Edits to a nanobody against a Xenorhabdus core-binding domain

A histidine on a helix, surrounded by aspartates, asparagines, lysines and leucines, marked the site addressed on the core-binding (CB) domain-containing protein of Xenorhabdus cabanillasii. Nothing was measured experimentally; all structures and binding effects are computational predictions.

Target sequence: MRAAELERNGVSTQNDTEDLTVGDLLHKYLNDPDLGGKAGKTKKYVLNMLLDSDLSKLTLSELSVSHIIEYCKQRRSTGITPSTINHDVSYLTSVLKSAKPIYNIDYVSNPAYEARPLLIQMG

Starting nanobody: QVQLVESGGGLVQAGGSLRLACIASGRTDSIEAMAWFRQAPGKEREFVAAIYWGSRLNYYGESVKGRFTISRDNAKNTVYLQMNRLKPEDTAVYFCAASRSRRSTEQLGKSAAFWGQGTQVTVSS

Structure prediction before any mutation:
């Protein structure tokens, strides 16, 4: 709450009616000294790869299971193993879970969690 | 290539304000982030602020939160750093950096693709 108020005073942002992006949440998590800041090297690497992906540009309200599936299909088409892709999705699941309880963002959906059974079935 | 040119540095008294600008030129269409870093004599380079294209939030180092504001001119490839309530501890060479990556502020300092030559900021008591 206090950080968001300070950022409104000095941050180049759109008006208050637009959602935060997936990238914004990933950055908040990675900059959190108690959560992402303490994450192991593998988790940080994966979250940084997600920041570089098209997923990071979506707003939280736009993020859907189909976006997760499409990301995973694109990764698989480049030769990345299903196990590695499952780690990408698993780490994103944990970040999305932090939105409401840790950062007071009004977001409780978890499309990454919802996608996991489908990803296992697809291989 | 991308060229970054910083301006706006100088000498200012403690409590004063200063505005830095960084103009990116060249092949700027792939830039996804710009940032400011600073380095005081005998110290390691320190993250100051970052702005990511398309993001709703900007990011600041702990020592400058609430005093510094990063912003971008969307019509130009120019990023600004408004520095208020300056302290002697803010004395440093300020570097602009640009990246083709949206990665974390930690990663920007390690692997930013382009750096300016820096502009000196000196805050006297």
């Amino acid at each position: 709450m206090r950080a968001a108020e300070l950022e409104r005073n000095g941050v180049s942002t759109q008006n208050d009616t637009e959602d935060l992006t997936v990238g914004d949440l990933l950055h908040k998590y990675l900059n959190d000294p108690d959560l992402g800041g303490k994450a192991g090297k593998t988790k940080k690497y994966v979250l940084n790869m997600l920041l570089d992906s098209d997923l990071s540009k979506l707003t939280l309200s736009e993020l859907s299971v189909s976006h997760i599936i499409e990301y995973c299909k694109q990764r698989r088409s480049t030769g990345i193993t299903p196990s590695t892709i499952n780690h990408d999705v698993s780490y994103l699941t944990s970040v999305l879970k932090s939105a409401k309880p840790i950062y007071n963002i009004d977001y409780v959906s978890n499309p990454a969690y919802e996608a996991r059974p489908l990803l296992i079935q697809m291989g | 290539q991308v060229q970054l040119v910083e301006s706006g540095g100088g000498l200012v008294q403690a409590g004063g304000s200063l505005r830095l600008a960084c103009i990116a030129s060249g092949r700027t269409d792939s830039i996804e982030a710009m940032a400011w870093f600073r380095q005081a004599p005998g110290k390691e380079r320190e993250f100051v602020a970052a702005i990511y294209w398309g993001s709703r939030l900007n990011y600041y180092g702990e020592s400058v939160k609430g005093r510094f504001t990063i912003s971008r001119d969307n019509a130009k490839n120019t990023v600004y750093l408004q520095m208020n309530r300056l302290k002697p501890e803010d004395t440093a060479v300020y570097f602009c950096a640009a990246s083709r990556s949206r990665r974390s502020t930690e990663q920007l300092g390690k692997s930013a693709a382009f750096w300016g030559q820096g502009t000196q900021v000196t805050v006297s008591s």

Each trial edited the working design, the best nanobody up to that point, and edits were discarded unless described as kept. Target residues are labelled as such; all others belong to the nanobody.

Trial 1 combined Y59→K in CDR2, where tyrosine lay against target H27, with S101→G in CDR3, where serine hydrogen-bonded to target D52. Predicted binding was greatly reduced. No reliable pose emerged, so the loss of either contact could have been responsible.

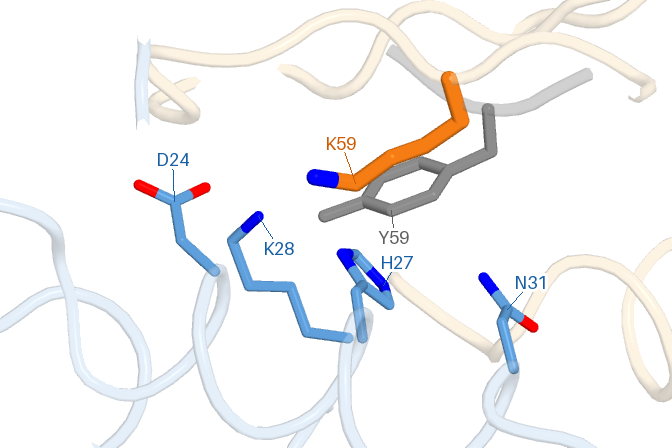
Y59→K beside target D24, H27, K28 and N31, with the old side chain gray, the new one orange and target residues blue. Each close-up shows one of several predicted models, with close polar atoms joined by dashes; only those that persist from model to model count as bonds in the text.

Trial 2 made S104→N and Q107→Y in CDR3; the serine hydrogen-bonded to target N48, which the glutamine only grazed. The modelled interface improved, and both edits were kept. In a shifted pose, N104 retained the backbone bond to target N48, hydrogen-bonded to target H27 and N31, and met target L30, while Y107 rested on target N48. The longer amide and the broad ring probably fitted this polar patch better, although their contributions were not separated.

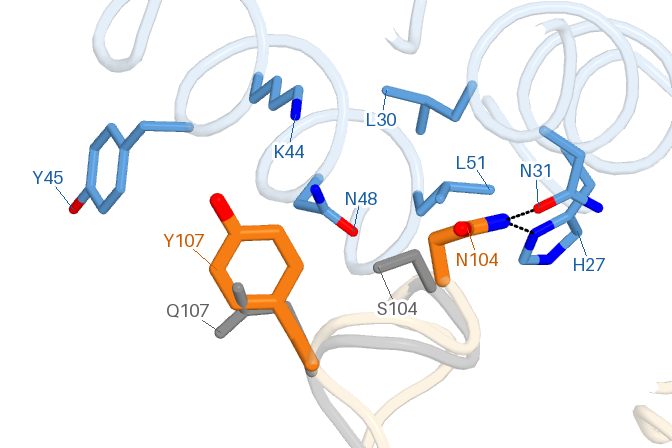
S104→N and Q107→Y with target H27, L30, N31 and N48.

Trial 3 introduced R56→P and L57→F in CDR2. Both original residues touched target L20 and made backbone hydrogen bonds to target D24; arginine also bonded to the backbone of target D19. The variant was predicted to bind more weakly. F57 preserved the leucine's packing, but all these bonds disappeared. Proline lacks a backbone NH to offer a carboxylate, which may explain part of the loss.

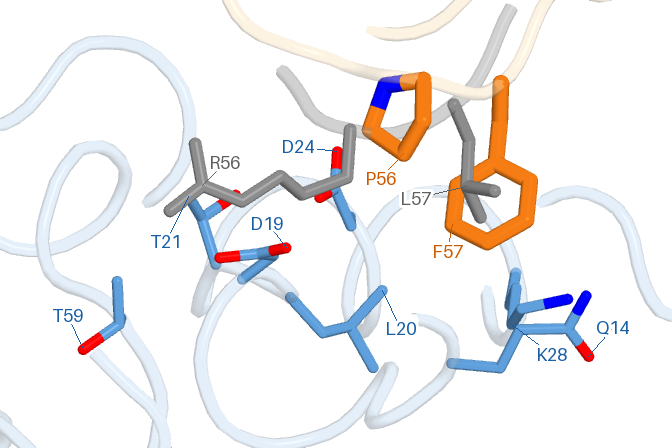
R56→P and L57→F with target D19, L20, D24 and K28.

In trial 4, the CDR3 edits E106→Q and S111→D replaced a glutamate salt-bridged to target K44 and a serine with no stable contact. Predicted binding was improved, and both were kept. Neither new residue steadily touched the target. The pose moved, R102 gained a bond to the backbone of target L51, and R103 lost its salt bridge to target D52. These changes did not readily explain the gain.

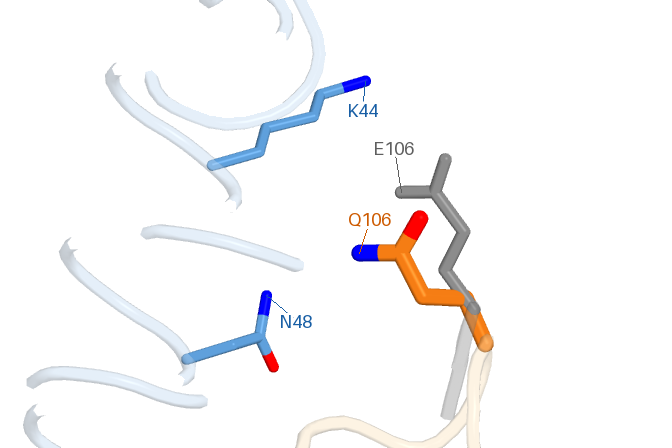
E106→Q with target K44 and N48.

Trial 5 paired Y52→H with N58→S in CDR2, where tyrosine leaned on target H27 and asparagine brushed target N9. The pair was predicted to be highly damaging. The nanobody could not be placed with confidence; perhaps the smaller, more polar ring supported target H27 less well.

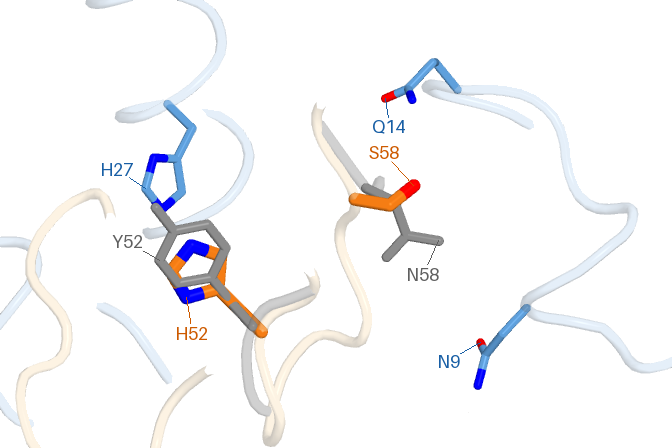
Y52→H and N58→S, overlaid on the earlier pose, with target N9, Q14 and H27.

Trial 6 tried Y52→F at that same ring contact, together with L57→I, where leucine touched target L20, D24 and K28. The modelled interface deteriorated sharply. F52 still met target H27, but I57 lost target L20 and the backbone bond to target D24. Branching near the backbone may have fitted poorly, though the missing tyrosine hydroxyl could also have mattered.

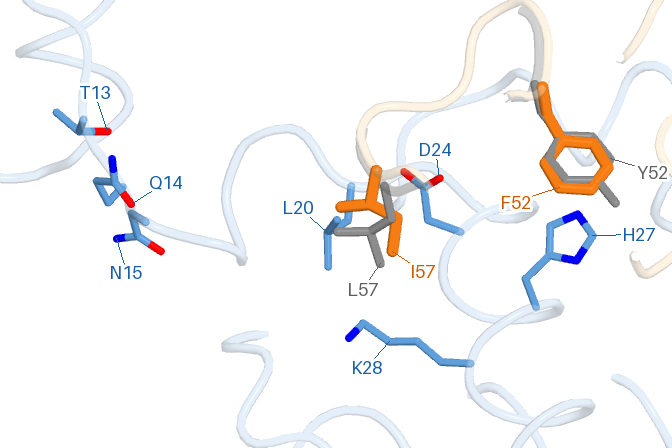
Y52→F and L57→I with target L20, D24, H27 and K28.

Trial 7 made G54→Y and R56→I in CDR2. Glycine scarcely reached target T21, whereas arginine engaged target D19, L20 and D24. The variant was predicted to bind much more weakly. Y54 found no lasting partner and I56 retained only target L20. The pose shifted, separating E32 from target K57 and Y107 from target N48, which suggested that the disturbance spread beyond CDR2.

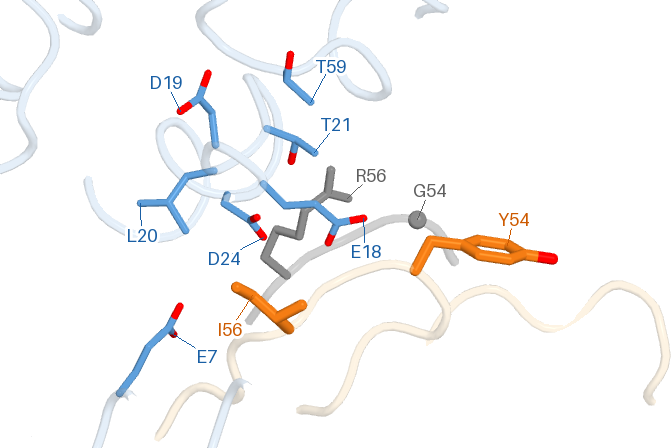
G54→Y and R56→I with target D19, L20, T21 and D24.

In trial 8, L57→N replaced the leucine lying on target L20, D24 and K28, and S101→Y the serine bonded to target D52. Predicted binding fell steeply, and no dependable pose was found. Lost nonpolar packing or crowding by the tyrosine was a plausible cause.

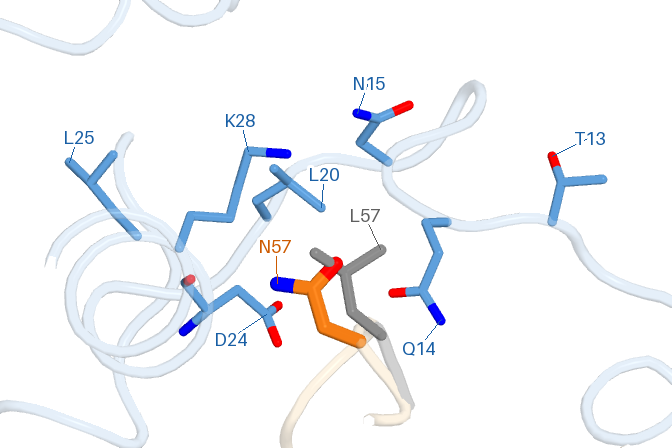
L57→N, overlaid on the earlier pose, with target L20, D24 and K28.

Trial 9 combined N104→Y, at the amide bonded to target H27 and N31, with Y107→I, at the ring on target N48. The edits were predicted to be strongly damaging. In an altered pose, Y104 still bonded to target N31 but not to target H27, and I107 made no steady contact. Both losses may have contributed.

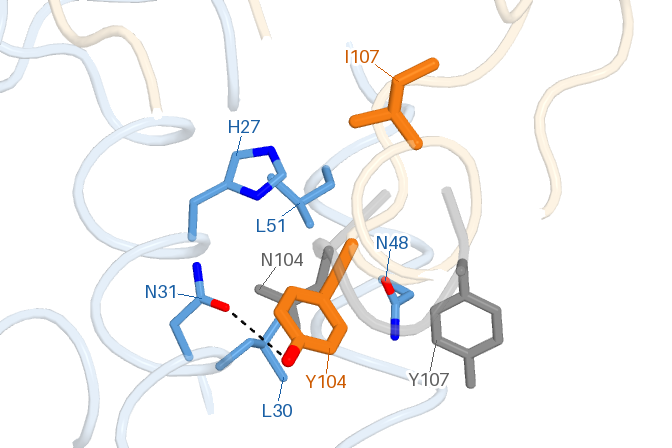
N104→Y and Y107→I with target H27, L30, N31 and N48.

Trial 10 made S101→G and Y107→L, changing partners of target D52 and N48, respectively. Predicted binding was greatly reduced. Without a trustworthy pose, a looser CDR3 and the loss of ring packing remained only possible explanations.

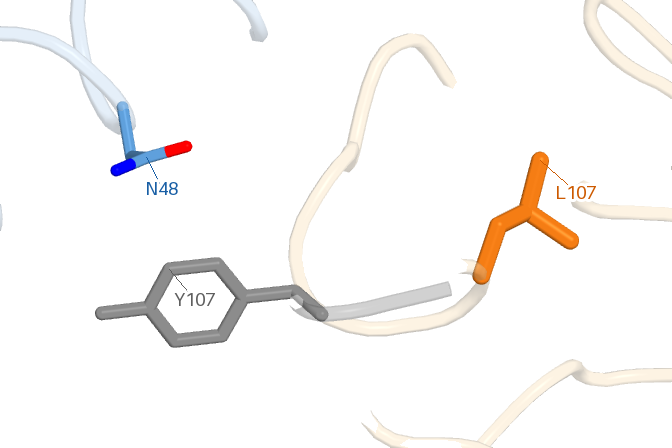
Y107→L, overlaid on the earlier pose, with target N48.

Trial 11 paired E32→Y in CDR1, where glutamate formed a salt bridge with target K57, and R56→I, where arginine engaged target D19, L20 and D24. The modelled interface deteriorated markedly. Y32 had no stable partner. I56 lay against target D19 and L20 without hydrogen bonds, and L57 also lost its backbone bond to target D24. Nonpolar contact apparently could not replace these polar links.

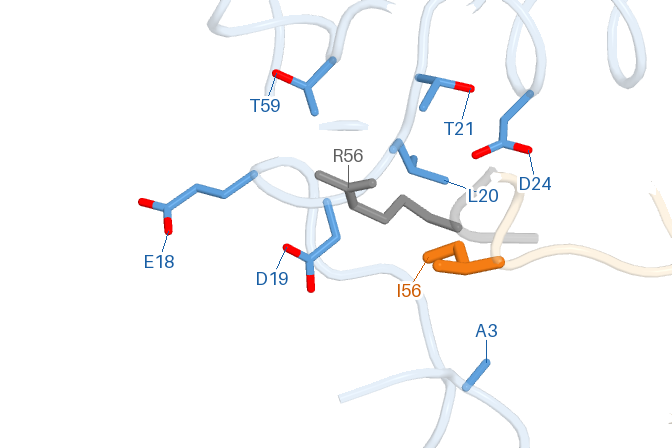
R56→I with target D19, L20 and D24.

Trial 12 introduced Y59→R and R102→G. The tyrosine touched target H27; the CDR3 arginine hydrogen-bonded to target L51, D52, S53 and S56 and lay against target K57 despite their like charges. The variant was predicted to bind far more weakly and had no reliable pose. Removing the arginine's network, the ring, or both probably accounted for this.

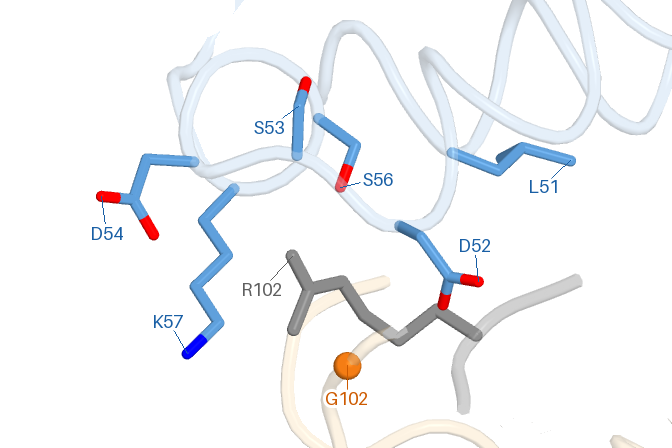
R102→G, overlaid on the earlier pose, with target L51, D52, S53, S56 and K57.

Trial 13 changed the same residues, with the same contacts, through Y59→F and R102→L. This was predicted to be severely damaging, and the placement was again uncertain. Since a ring remained at position 59, leucine's lack of hydrogen-bond donors in its side chain was a likely factor, though it was not isolated.

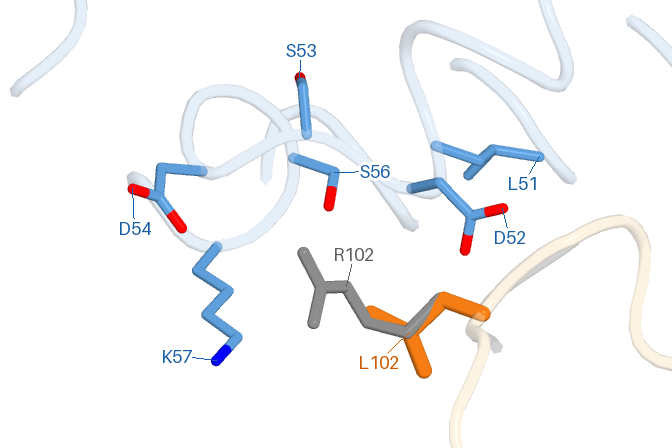
R102→L, overlaid on the earlier pose, with target L51, S53, S56 and K57.

Trial 14 made T105→F and A113→D in CDR3, where threonine grazed target N31 and alanine had no lasting contact. The variant was predicted to bind more tightly and was kept as the working design. Neither new residue steadily met the target. Y59 gained a bond to the backbone of target D24, and R103 regained its salt bridge to target D52, while the links from E32 to target K57, and the hydrogen bonds from S101 and R102 to target D52 and L51, respectively, lapsed. The benefit may have been indirect; the R103 bridge had also returned in discarded variants.

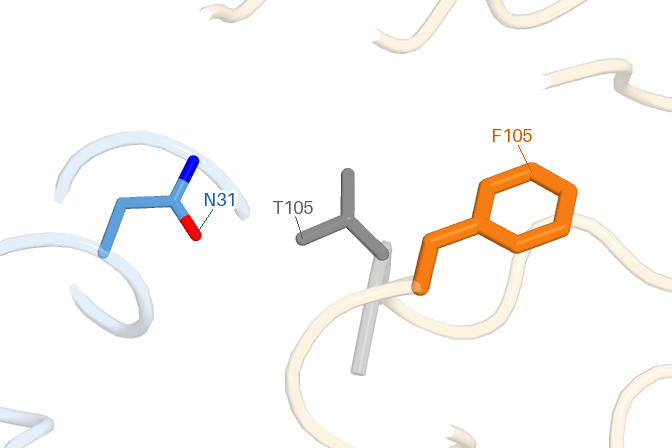
T105→F with target N31.

In trial 15, R102→D replaced the arginine bonded to target H27, S53 and S56, and Y107→L the ring now lying on target K44 and N48. Predicted binding was sharply reduced, with no credible pose. Although aspartate might complement target K57, the arginine's reach and donors, or the tyrosine's packing, seemingly mattered more.

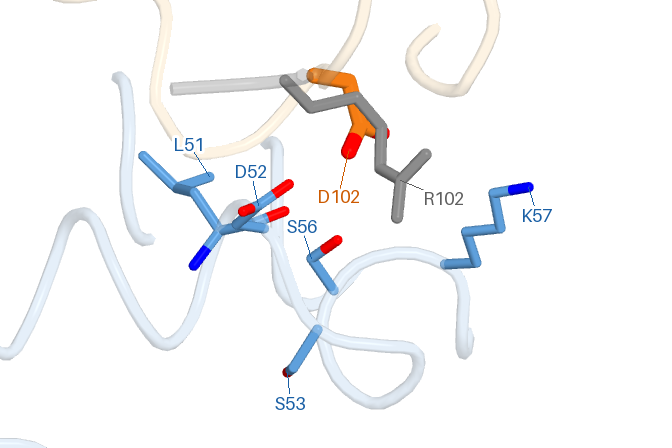
R102→D, overlaid on the earlier pose, with target S53, S56 and K57.

Trial 16 combined S101→A, where serine rested on target D52, with Y107→N, where tyrosine covered target K44 and N48. The modelled interface deteriorated greatly. The smaller residues only skimmed target D52 and N48, and the backbone bonds from L57 to target D24 and from R102 to target H27 disappeared. Reduced packing probably loosened both loops, despite the restored E32 salt bridge.

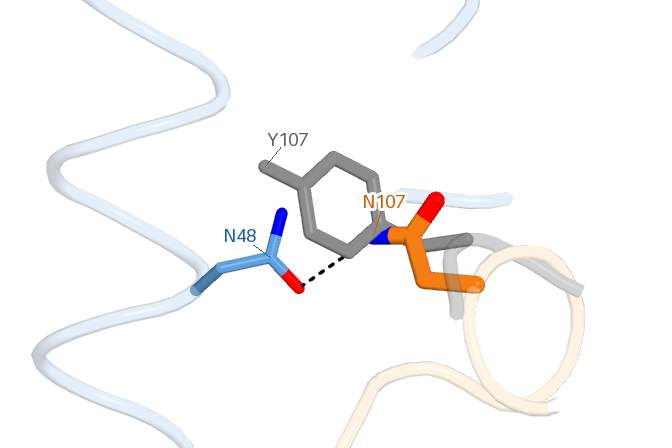
Y107→N with target N48, the earlier nanobody overlaid on the new pose.

Trial 17 made N104→S and Y107→I, replacing the amide bonded to target H27 and N31 and the ring on target K44 and N48. Predicted binding was reduced. S104 retained only the backbone bond to target N48, while I107 met target L30 and K44, and L108 reached target N48. The new packing may have partly offset the missing hydrogen bonds.

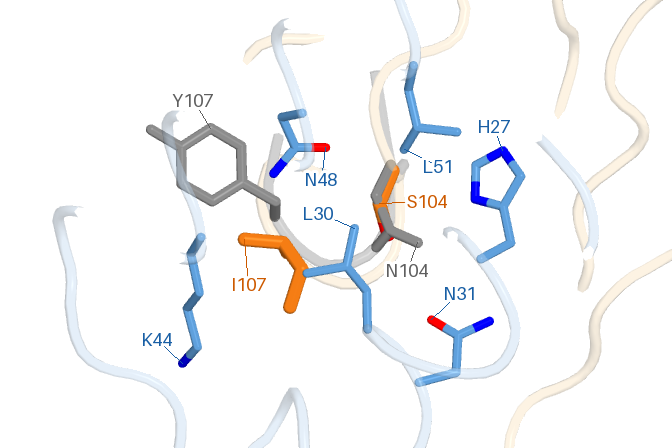
N104→S and Y107→I with target H27, L30, N31, K44 and N48, the earlier nanobody overlaid on the new pose.

The best design came from trial 14 and carried S104→N, T105→F, E106→Q, Q107→Y, S111→D and A113→D. It was predicted to bind far more tightly than the start, with a confidently modelled interface in which Q106 also hydrogen-bonded to target N31.

Final nanobody: QVQLVESGGGLVQAGGSLRLACIASGRTDSIEAMAWFRQAPGKEREFVAAIYWGSRLNYYGESVKGRFTISRDNAKNTVYLQMNRLKPEDTAVYFCAASRSRRNFQYLGKDADFWGQGTQVTVSS

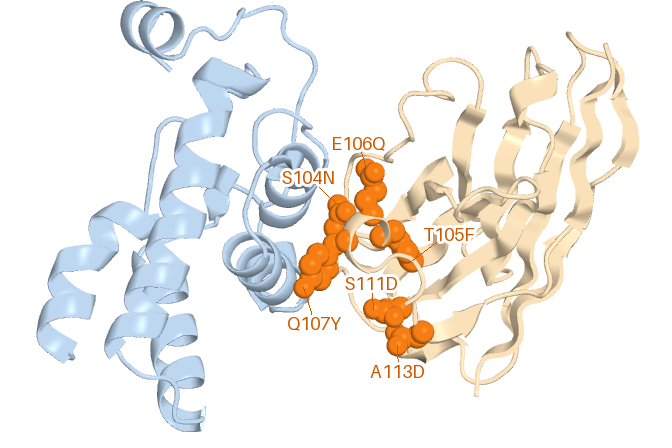
The final complex, with the target pale blue, the nanobody pale orange and side chains differing from the start as orange spheres.

Because edits came in pairs, preferences at single positions remained inferences. The predictions favored surrounding target H27 with tyrosines at 52 and 59 and an asparagine at 104 that also reached target N31. They favored R56 and L57 lying on target L20 with their backbones bonded to target D24, a small serine at 101, a long hydrogen-bond donor at 102 for target S53 and S56, and an aromatic ring at 107 over target K44 and N48. Individual salt bridges appeared more dispensable. They disfavored pairs that put proline or isoleucine at 56, displaced L57 or the CDR2 tyrosines, shortened R102, or exchanged Y107 for an aliphatic or small polar residue.